Scientist: The chemical problem here is a greasy patch with polar edges. The target, the N-terminal domain of a BetR-type transcription regulator from Microbacterium, offers Val16, Val57, Leu75, Phe79 and Phe80, with Thr71, His61 and the acidic Asp78 close by. How does a small helical binder cover the grease and still satisfy the edges? These are the two chains.

Target sequence: MQTEAYGFHMNTTIEVATRIKAAIETAERTPTWVGRKAAIALTTLNRKLDGGADFTVGEVHRIAVALRVPTASLLPDDFFEQAVA

Starting binder: SEEVERIAKQAARETFQEMRRRGPVEDESMQRVAEEVFTRVFKENGITDDEEIRAIIRGFAFHIDAVKALYLERRAAQ

Predicted complex (target, then binder):
Amino acid sequence: MQTEAYGFHMNTTIEVATRIKAAIETAERTPTWVGRKAAIALTTLNRKLDGGADFTVGEVHRIAVALRVPTASLLPDDFFEQAVA
Amino acid sequence: SEEVERIAKQAARETFQEMRRRGPVEDESMQRVAEEVFTRVFKENGITDDEEIRAIIRGFAFHIDAVKALYLERRAAQ
């Protein structure tokens, strides 16, 4: 069934958005500030933070640079953090 | 499926390791390295149909792009 691939995609979308929201809070920034630094329109950023669309890897990287965190910390959990060890 | 995801996680880890082992991998070569490693790892795990493997690679495009980004970030940090 193709449902498995679909479910995998939705889980990834939610996990990335959750990690980005947490990183913004930890850095004591706002989505407005992040959108400016990462060159992502605020309306687009808010929609993606709410799970309404996927972040591209390029967007994840630019957000990580703006917040001064490793890109891997904004990617799905087990998939990448151990790969770079 | 859970099995496909498990194998894909292995393939992603091995792709990152292989790009580091080969040394500087040009941007246009990174996708080819990922496809070679995914193909090998899936075949080692019993999924041998090339068309199926190509579909799997397309389904993990975000993850492959992420491996590329992490490789470039690591290389830039040396």
């Amino acid at each position: 069934m193709q449902t498995e691939a679909y479910g995998f995609h939705m889980n990834t979308t939610i996990e990335v958005a959750t990690r980005i929201k947490a990183a913004i809070e930890t850095a004591e920034r706002t989505p407005t500030w992040v959108g400016r630094k990462a060159a992502i329109a605020l309306t687009t950023l808010n929609r993606k933070l709410d799970g309404g669309a996927d972040f591209t890897v390029g967007e994840v990287h630019r957000i990580a640079v703006a917040l001064r965190v490793p890109t891997a910390s904004l990617l799905p959990d087990d998939f990448f953090e151990q790969a770079v060890a | 499926s859970e099995e496909v995801e498990r194998i894909a996680k292995q393939a992603a880890r091995e792709t990152f390791q292989e790009m580091r082992r080969r040394g500087p991998v040009e941007d246009e070569s990174m996708q080819r390295v990922a496809e070679e490693v995914f193909t090998r790892v899936f075949k080692e795990n019993g999924i041998t149909d090339d068309e199926e493997i190509r579909a799997i690679i397309r389904g993990f495009a975000f993850h492959i792009d992420a491996v590329k980004a992490l490789y470039l970030e690591r290389r830039a940090a040396q």

Colleague: The starting binder, a 78-residue minibinder, uses its first and third helices. Binder Phe62 reaches target Thr12, Val16, Val57 and Leu75, while binder Leu70 lies against Thr71, Ala72, Leu75, Phe80 and Val84. Everything we say about structure and binding is computed; none of it has been measured in a laboratory.

Scientist: The first design starts from that binder and changes helix 3: p.Phe60Leu, p.Ala66Phe and p.Val67Ala. Phe60 touches target Phe8 and Phe79, Ala66 touches Leu75 and Phe80, and Val67 touches Phe80. What verdict would you give the trio for binding the target?

Colleague: Unfavourable; predicted binding drops by a large margin, so the starting binder remains the working design. The model places none of the three new side chains reliably. Perhaps a bulky Phe66 crowds a spot that suited small alanine, but the mutations come together and can't be separated.

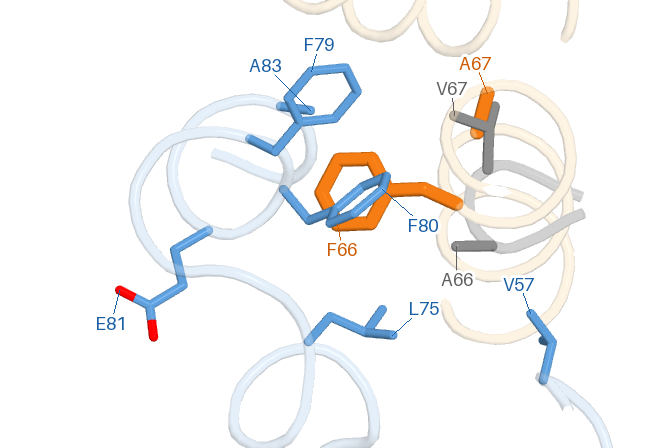
Close-up of p.Ala66Phe and p.Val67Ala laid onto the earlier design's pose, old side chains gray, new ones orange, and target residues, including Leu75, Phe79 and Phe80, blue. Here and below, any dashes link polar atoms that lie close in one sampled model; only those that persist from model to model count as bonds in the text.

Scientist: Next, p.Phe16Met in helix 1 and p.Ala69Val in helix 3. Phe16 rests on target Ala83; Ala69 only grazes Val57. Does this pair compromise binding relative to the working design?

Colleague: No, it's a predicted improvement, and both mutations are carried forward. Met16 has only slight contact with Ala83, but Val69 now sits against Val57 and His61. Binder Lys9 also reaches Asp78, although Glu5 ends up near that same acid. The larger Val69 probably covers more of the greasy surface, though the pair shares the credit.

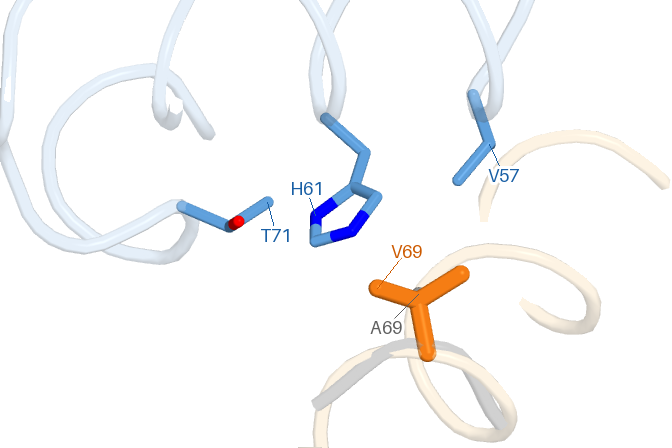
Close-up of p.Ala69Val with target residues Val57, His61 and Thr71.

Scientist: On top of those, p.Ser29Thr in helix 2, with p.Phe60Tyr and p.Arg74Glu in helix 3. Ser29 has no steady contact, Phe60 lies against target Phe79, and the Arg74 side chain hydrogen-bonds to the backbone of Val84. Is this variant an improvement over the working design?

Colleague: Yes, a large one by prediction, and all three mutations stay. Tyr60 touches Phe8 as well as Phe79. Glu74 loses the bond to Val84, but the side chain of binder Arg20 now hydrogen-bonds to the backbones of Val84 and Ala85. That may make up for the lost arginine; no single mutation can claim the gain.

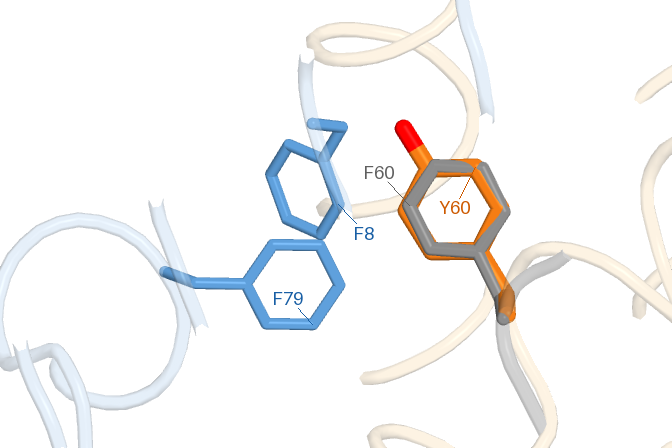
Close-up of p.Phe60Tyr with target residues Phe8 and Phe79.

Scientist: Now a single mutation, p.Phe38Trp in helix 2, where Phe38 has no steady contact with the target. True or false: it strengthens binding?

Colleague: True, binding is predicted to improve, and Trp38 joins the working design. It doesn't touch the target either. Arg13 gains contact with Ala83 and Val67 with Phe80, but the contacts don't show how a remote tryptophan brings that about.

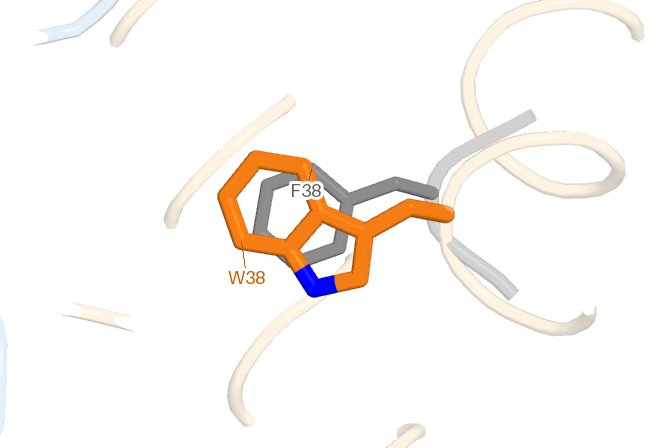
Close-up of p.Phe38Trp, with no target residue close enough to be drawn.

Scientist: Three in helix 3: p.Ala55Leu, p.Tyr60Phe and p.Asp65Pro. Ala55 has no steady contact, Tyr60 lies against target Phe79, and Asp65 against Val57. Should this combination be avoided?

Colleague: Yes, predicted binding falls sharply, and the working design is unchanged. Pro65 still meets Val57, but Phe60 merely brushes Tyr6 and Gly7, the binder shifts, and Arg20 loses its bond to Val84. Proline tends to disrupt helices, which may contribute, though the three mutations aren't separated.

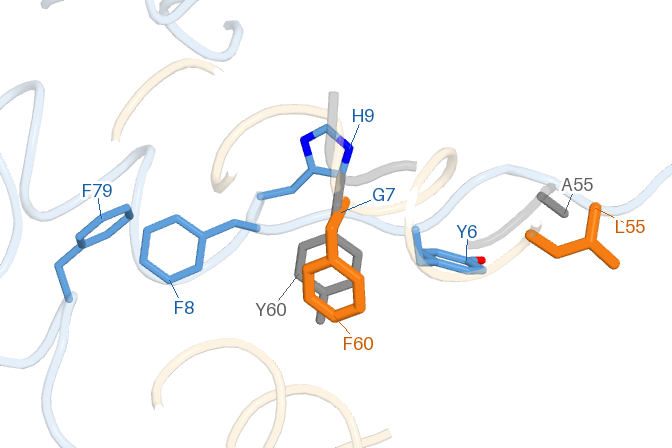
Close-up of p.Tyr60Phe and p.Ala55Leu with target residues including Phe8 and Phe79.

Scientist: p.Ser1Ala at the start of the chain, with p.Glu73Asp in helix 3. Ser1 has no steady contact; Glu73 hydrogen-bonds to target His61 and Thr71. What verdict would you give the pair?

Colleague: Unfavourable; the predicted loss is large, and the working design stands. Asp73 keeps Thr71 but loses His61, perhaps because its side chain is shorter. Arg13 and Arg20 also lose contacts at the far end of the site. This design can't say which mutation matters more.

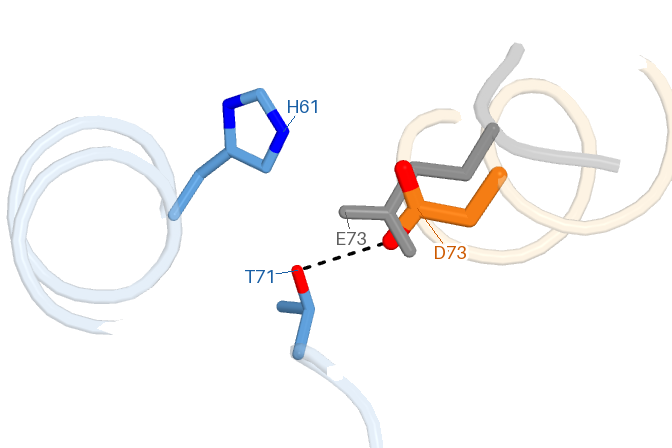
Close-up of p.Glu73Asp with target residues His61 and Thr71.

Scientist: Glu5 in helix 1 sits near target Asp78, acid beside acid. Does p.Glu5Arg, on its own, compromise binding relative to the working design?

Colleague: Yes, the model expects weaker binding, so Glu5 stays. Arg5 lies against Phe8 rather than pairing with Asp78, and Lys9 loses its own contact with Asp78. Two positive side chains so close together may interfere with each other. Removing a like-charge clash on paper isn't enough.

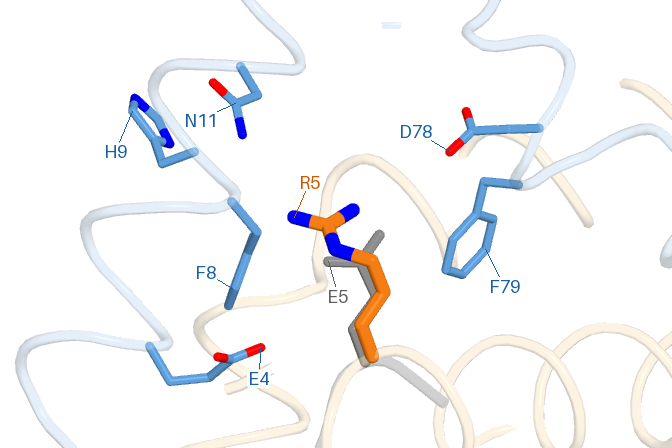
Close-up of p.Glu5Arg with target residues including Phe8, Asp78 and Phe79.

Scientist: p.Arg13Gly in helix 1 with p.Tyr60Phe in helix 3. Arg13 covers target Gln82 and Ala83; Tyr60 lies against Phe79. Is this variant an improvement over the working design?

Colleague: No, it's a big step backward by prediction, and neither mutation is kept. Gly13 has only marginal contact with Phe80, Phe60 moves to Phe8, and the binder shifts, with Ala8 and Ala12 leaving Phe79. Glycine has no side chain to replace arginine's coverage, a likely part of the loss, but Phe60 changes too.

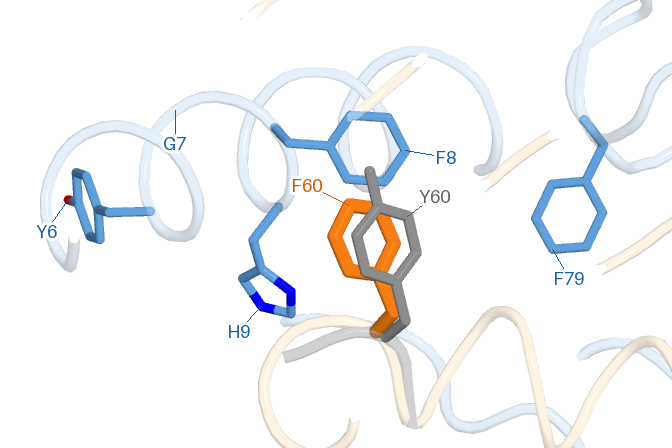
Close-up of p.Tyr60Phe with target residues including Phe8 and Phe79.

Scientist: Two in helix 1: p.Glu5Asp, beside target Asp78, and p.Arg13Pro, replacing the arginine on Gln82 and Ala83. True or false: together they strengthen binding?

Colleague: False; predicted binding gets much weaker, and the working design holds. Asp5 makes only faint contact with Phe79, Pro13 makes no steady contact, and Arg20 loses its bond to Val84. A proline within helix 1 probably disturbs it, though Asp5 may also play a part.

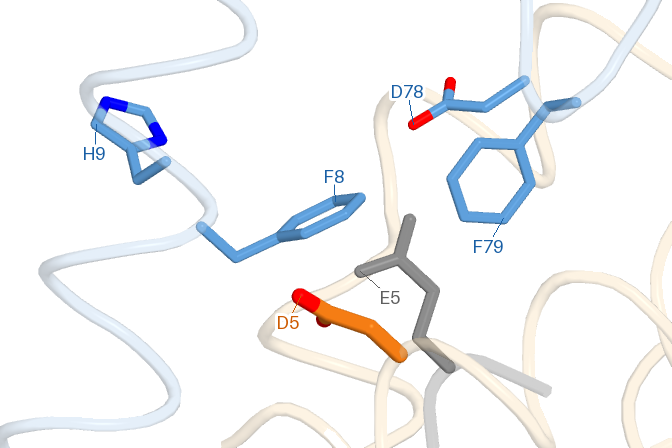
Close-up of p.Glu5Asp with target residues including Asp78 and Phe79.

Scientist: p.Ser1Ala by itself, then. Ser1 has no steady contact with the target. Should it be avoided?

Colleague: Yes, predicted binding drops steeply, so Ser1 remains. Ala1 touches nothing steadily either, yet the binder shifts: Ala8 and Ala12 leave Phe79, and Arg13 leaves Gln82. The contacts don't explain why so small a change at the end of the chain has that effect.

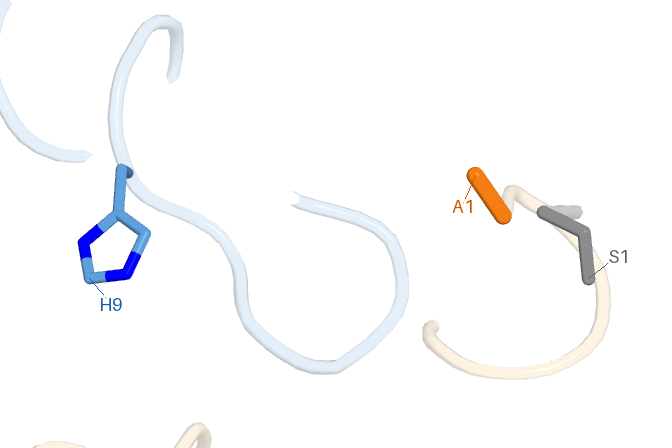
Close-up of p.Ser1Ala with target residue His9.

Scientist: p.Glu5Tyr in helix 1 and p.Glu52Asp in helix 3. Glu5 is the one near target Asp78; Glu52 has no steady contact. What verdict would you give them?

Colleague: Neutral; predicted binding is flat, and the working design is kept. Tyr5 hydrogen-bonds to Asp78 and lies against Phe79, while Asp52 just grazes Met1. Lys9, however, loses its contact with Asp78. The new contacts and the lost one may roughly cancel.

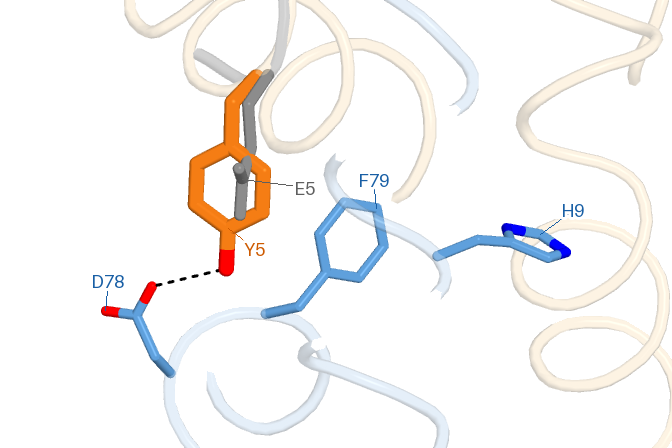
Close-up of p.Glu5Tyr with target residues His9, Asp78 and Phe79.

Scientist: Helix 3 again: p.Ile56Lys, p.Phe62Leu and p.Glu73Pro. Ile56 has no steady contact, Phe62 fills the pocket formed by target Thr12, Val16, Val57, Val60 and Leu75, and Glu73 bonds to His61 and Thr71. Does the trio compromise binding relative to the working design?

Colleague: Yes, severely, according to the predictions, and none of it is carried forward. The model finds no reliable placement for the new side chains. Leucine is smaller than phenylalanine and probably fills that pocket less well, but the lysine and proline could be just as damaging.

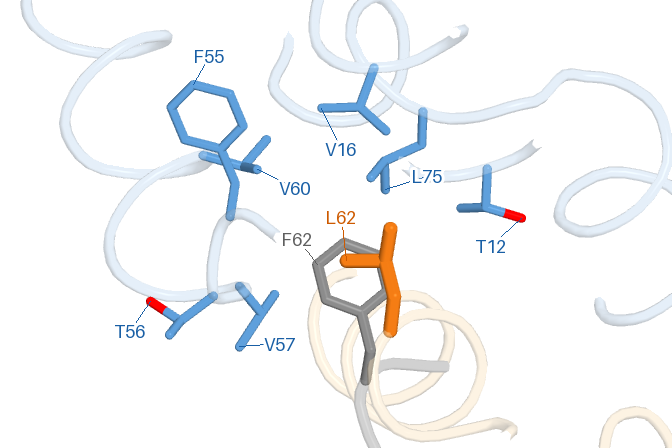
Close-up of p.Phe62Leu with target residues including Val16, Val57 and Leu75.

Scientist: p.Glu5Ala, p.His63Tyr and p.Asp65Tyr. Glu5 is near target Asp78, His63 lies against Phe79 and Phe80, and Asp65 against Val57. Is this variant an improvement over the working design?

Colleague: No, it's a large predicted step backward, and the working design stays put. Tyr63 keeps both phenylalanines and adds Phe8, and Tyr65 still meets Val57, while Ala5 touches nothing steadily. Elsewhere, Ala8 leaves Phe79, Ala66 leaves Leu75, and Glu73 loses His61. The two larger rings may crowd their neighbours, so local contact alone isn't a reliable guide.

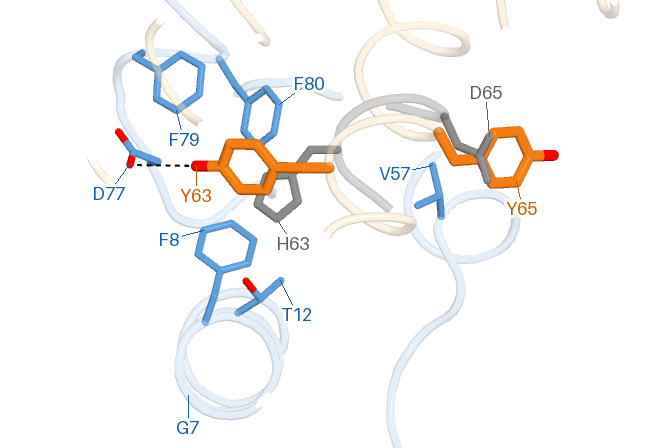
Close-up of p.His63Tyr and p.Asp65Tyr with target residues including Val57, Phe79 and Phe80.

Scientist: p.Ala8Gln and p.Arg20Gln in helix 1, with p.Val67Ala in helix 3. Ala8 touches target Phe79, the Arg20 side chain bonds to the backbone of Val84, and Val67 touches Phe80. True or false: this strengthens binding?

Colleague: False; binding is predicted to be far weaker, and all three are dropped. Gln8 and Ala67 keep only traces of their contacts, and Gln20 makes none that is steady. Glutamine is shorter than arginine and uncharged, which may be why the Val84 bond goes, but the loss belongs to all three together.

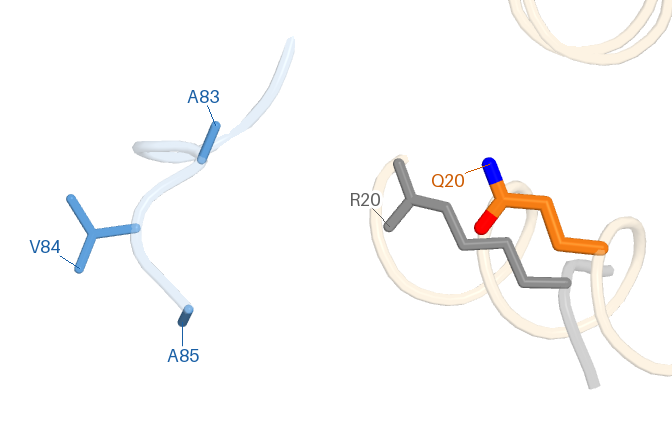
Close-up of p.Arg20Gln with target residues Ala83, Val84 and Ala85.

Scientist: p.Tyr60Phe with p.Phe62Leu. Tyr60 lies against target Phe79, and Phe62 sits in the pocket around Val16, Val57 and Leu75. Should the pair be avoided?

Colleague: Yes, predicted binding falls a long way, and the working design keeps Tyr60 and Phe62. Neither replacement is placed reliably. The smaller Leu62 may again leave the pocket underfilled, though Phe60 can't be ruled out as a cause.

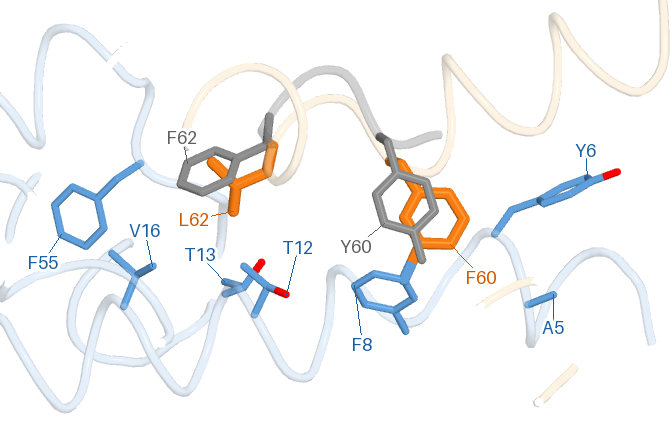
Close-up of p.Phe62Leu and p.Tyr60Phe with target residues including Phe8, Thr12 and Val16.

Scientist: p.Arg13Gly, p.Asp65Asn and p.Leu70Met. Arg13 covers target Gln82 and Ala83, Asp65 touches Val57, and Leu70 spans Thr71, Ala72, Leu75, Phe80 and Val84. What verdict would you give this design?

Colleague: Unfavourable; the predicted drop is large, and the working design is unaltered. Asn65 still meets Val57, but Met70 gives up Thr71 and Val84 while gaining Phe79. Gly13 barely reaches Phe80 and Glu81, the binder shifts, and Arg20 loses Val84. Losing the arginine side chain at 13 probably hurts, but its share is unknown.

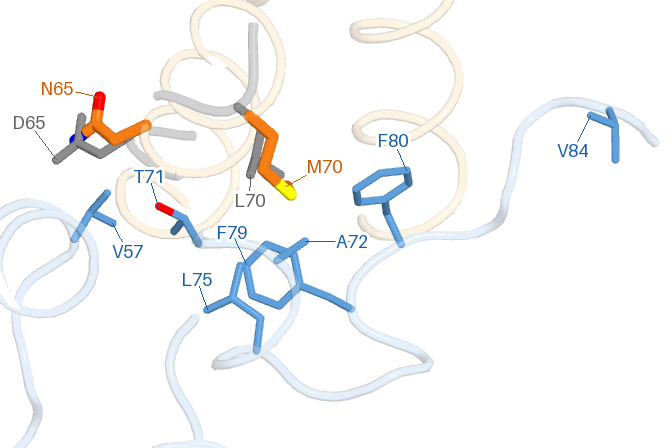
Close-up of p.Leu70Met and p.Asp65Asn with target residues including Val57, Leu75 and Phe80.

Scientist: Helix 1 once more: p.Glu5Met, near target Asp78, and p.Arg20Glu, replacing the side chain bonded to the Val84 backbone. Does this pair compromise binding relative to the working design?

Colleague: Yes, heavily, by prediction, and neither is retained. Met5 lies against Phe8, and Glu20 has no steady contact. The binder shifts, and Leu70 loses Val84. Reversing the charge at 20 likely costs the backbone bond, though Met5 changes alongside it.

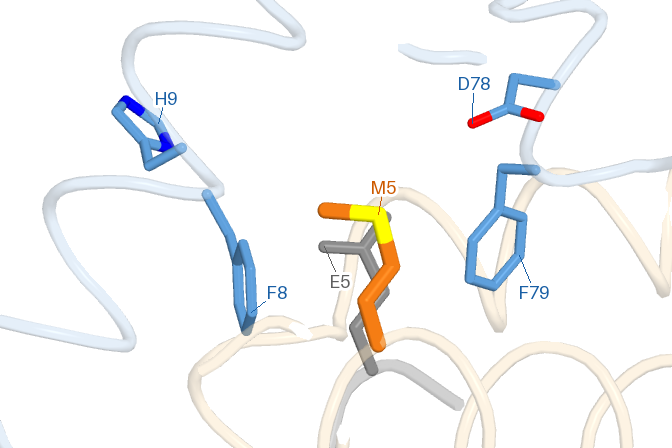
Close-up of p.Glu5Met with target residues including Phe8, Asp78 and Phe79.

Scientist: And p.Glu5Asp with p.Arg20Ile, at the same two places: Glu5 near target Asp78, Arg20 on the Val84 backbone. Is this variant an improvement over the working design?

Colleague: No, the predictions put it far behind, and the working design is unchanged. Neither Asp5 nor Ile20 makes steady contact. The binder shifts, and Ala8 and Ala12 leave Phe79. Isoleucine's side chain can't hydrogen-bond, which fits the loss at Val84, but Asp5 shares the blame.

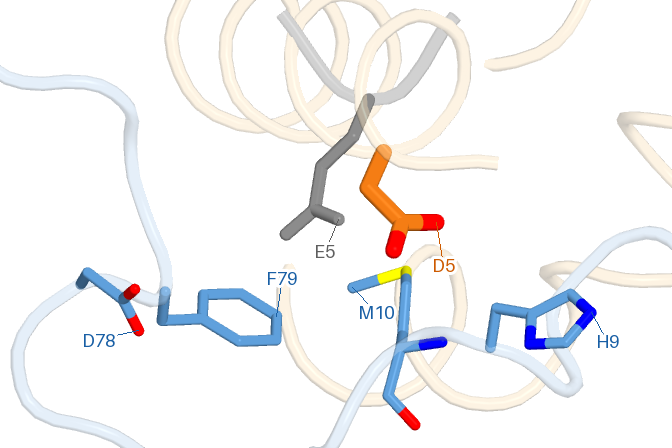
Close-up of p.Glu5Asp with target residues including Asp78 and Phe79.

Scientist: Which design finishes on top?

Colleague: The one carrying p.Phe16Met, p.Ser29Thr, p.Phe38Trp, p.Phe60Tyr, p.Ala69Val and p.Arg74Glu. Its predicted binding is far better than the starting binder's, and its modelled interface is confident.

Final binder: SEEVERIAKQAARETMQEMRRRGPVEDETMQRVAEEVWTRVFKENGITDDEEIRAIIRGYAFHIDAVKVLYLEERAAQ

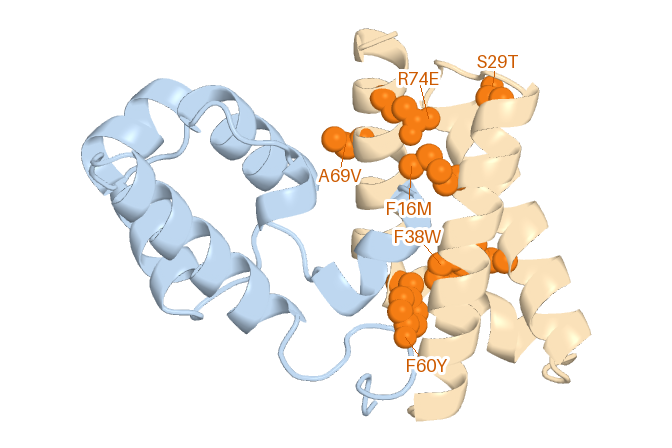
The whole final complex, target pale blue and binder pale orange, with side chains that differ from the start as orange spheres.

Scientist: So what does this target want from a binder?

Colleague: The predictions favor a greasy core on helix 3. Phe62 fills the Val16, Val57 and Leu75 pocket, Leu70 spans Leu75 and Phe80, and Val67 and Val69 add smaller contacts. Both designs with Leu62 fail, as do both with Ala67, though always alongside other mutations. Ala66 looks best kept small, on the evidence of one mixed design.

Scientist: And the edges?

Colleague: They favor long polar side chains. Arg20 holds the Val84 backbone, and glutamine, glutamate and isoleucine all lose that bond. Arg13 covers Gln82 and Ala83, which glycine and proline don't. Glu73 serves His61 and Thr71, and Lys9 pairs with Asp78. The replacements at 13, 20 and 73 were all tested in combinations, so their individual costs stay uncertain.

Scientist: What should be avoided?

Colleague: Proline inside the helices, since every design containing one does badly, though never on its own. Position 5 deserves care: arginine alone weakens predicted binding, while tyrosine, paired with Asp52, breaks even. And don't dismiss residues that touch nothing: Ala1 alone is costly and Trp38 alone helps, for reasons the contacts don't reveal.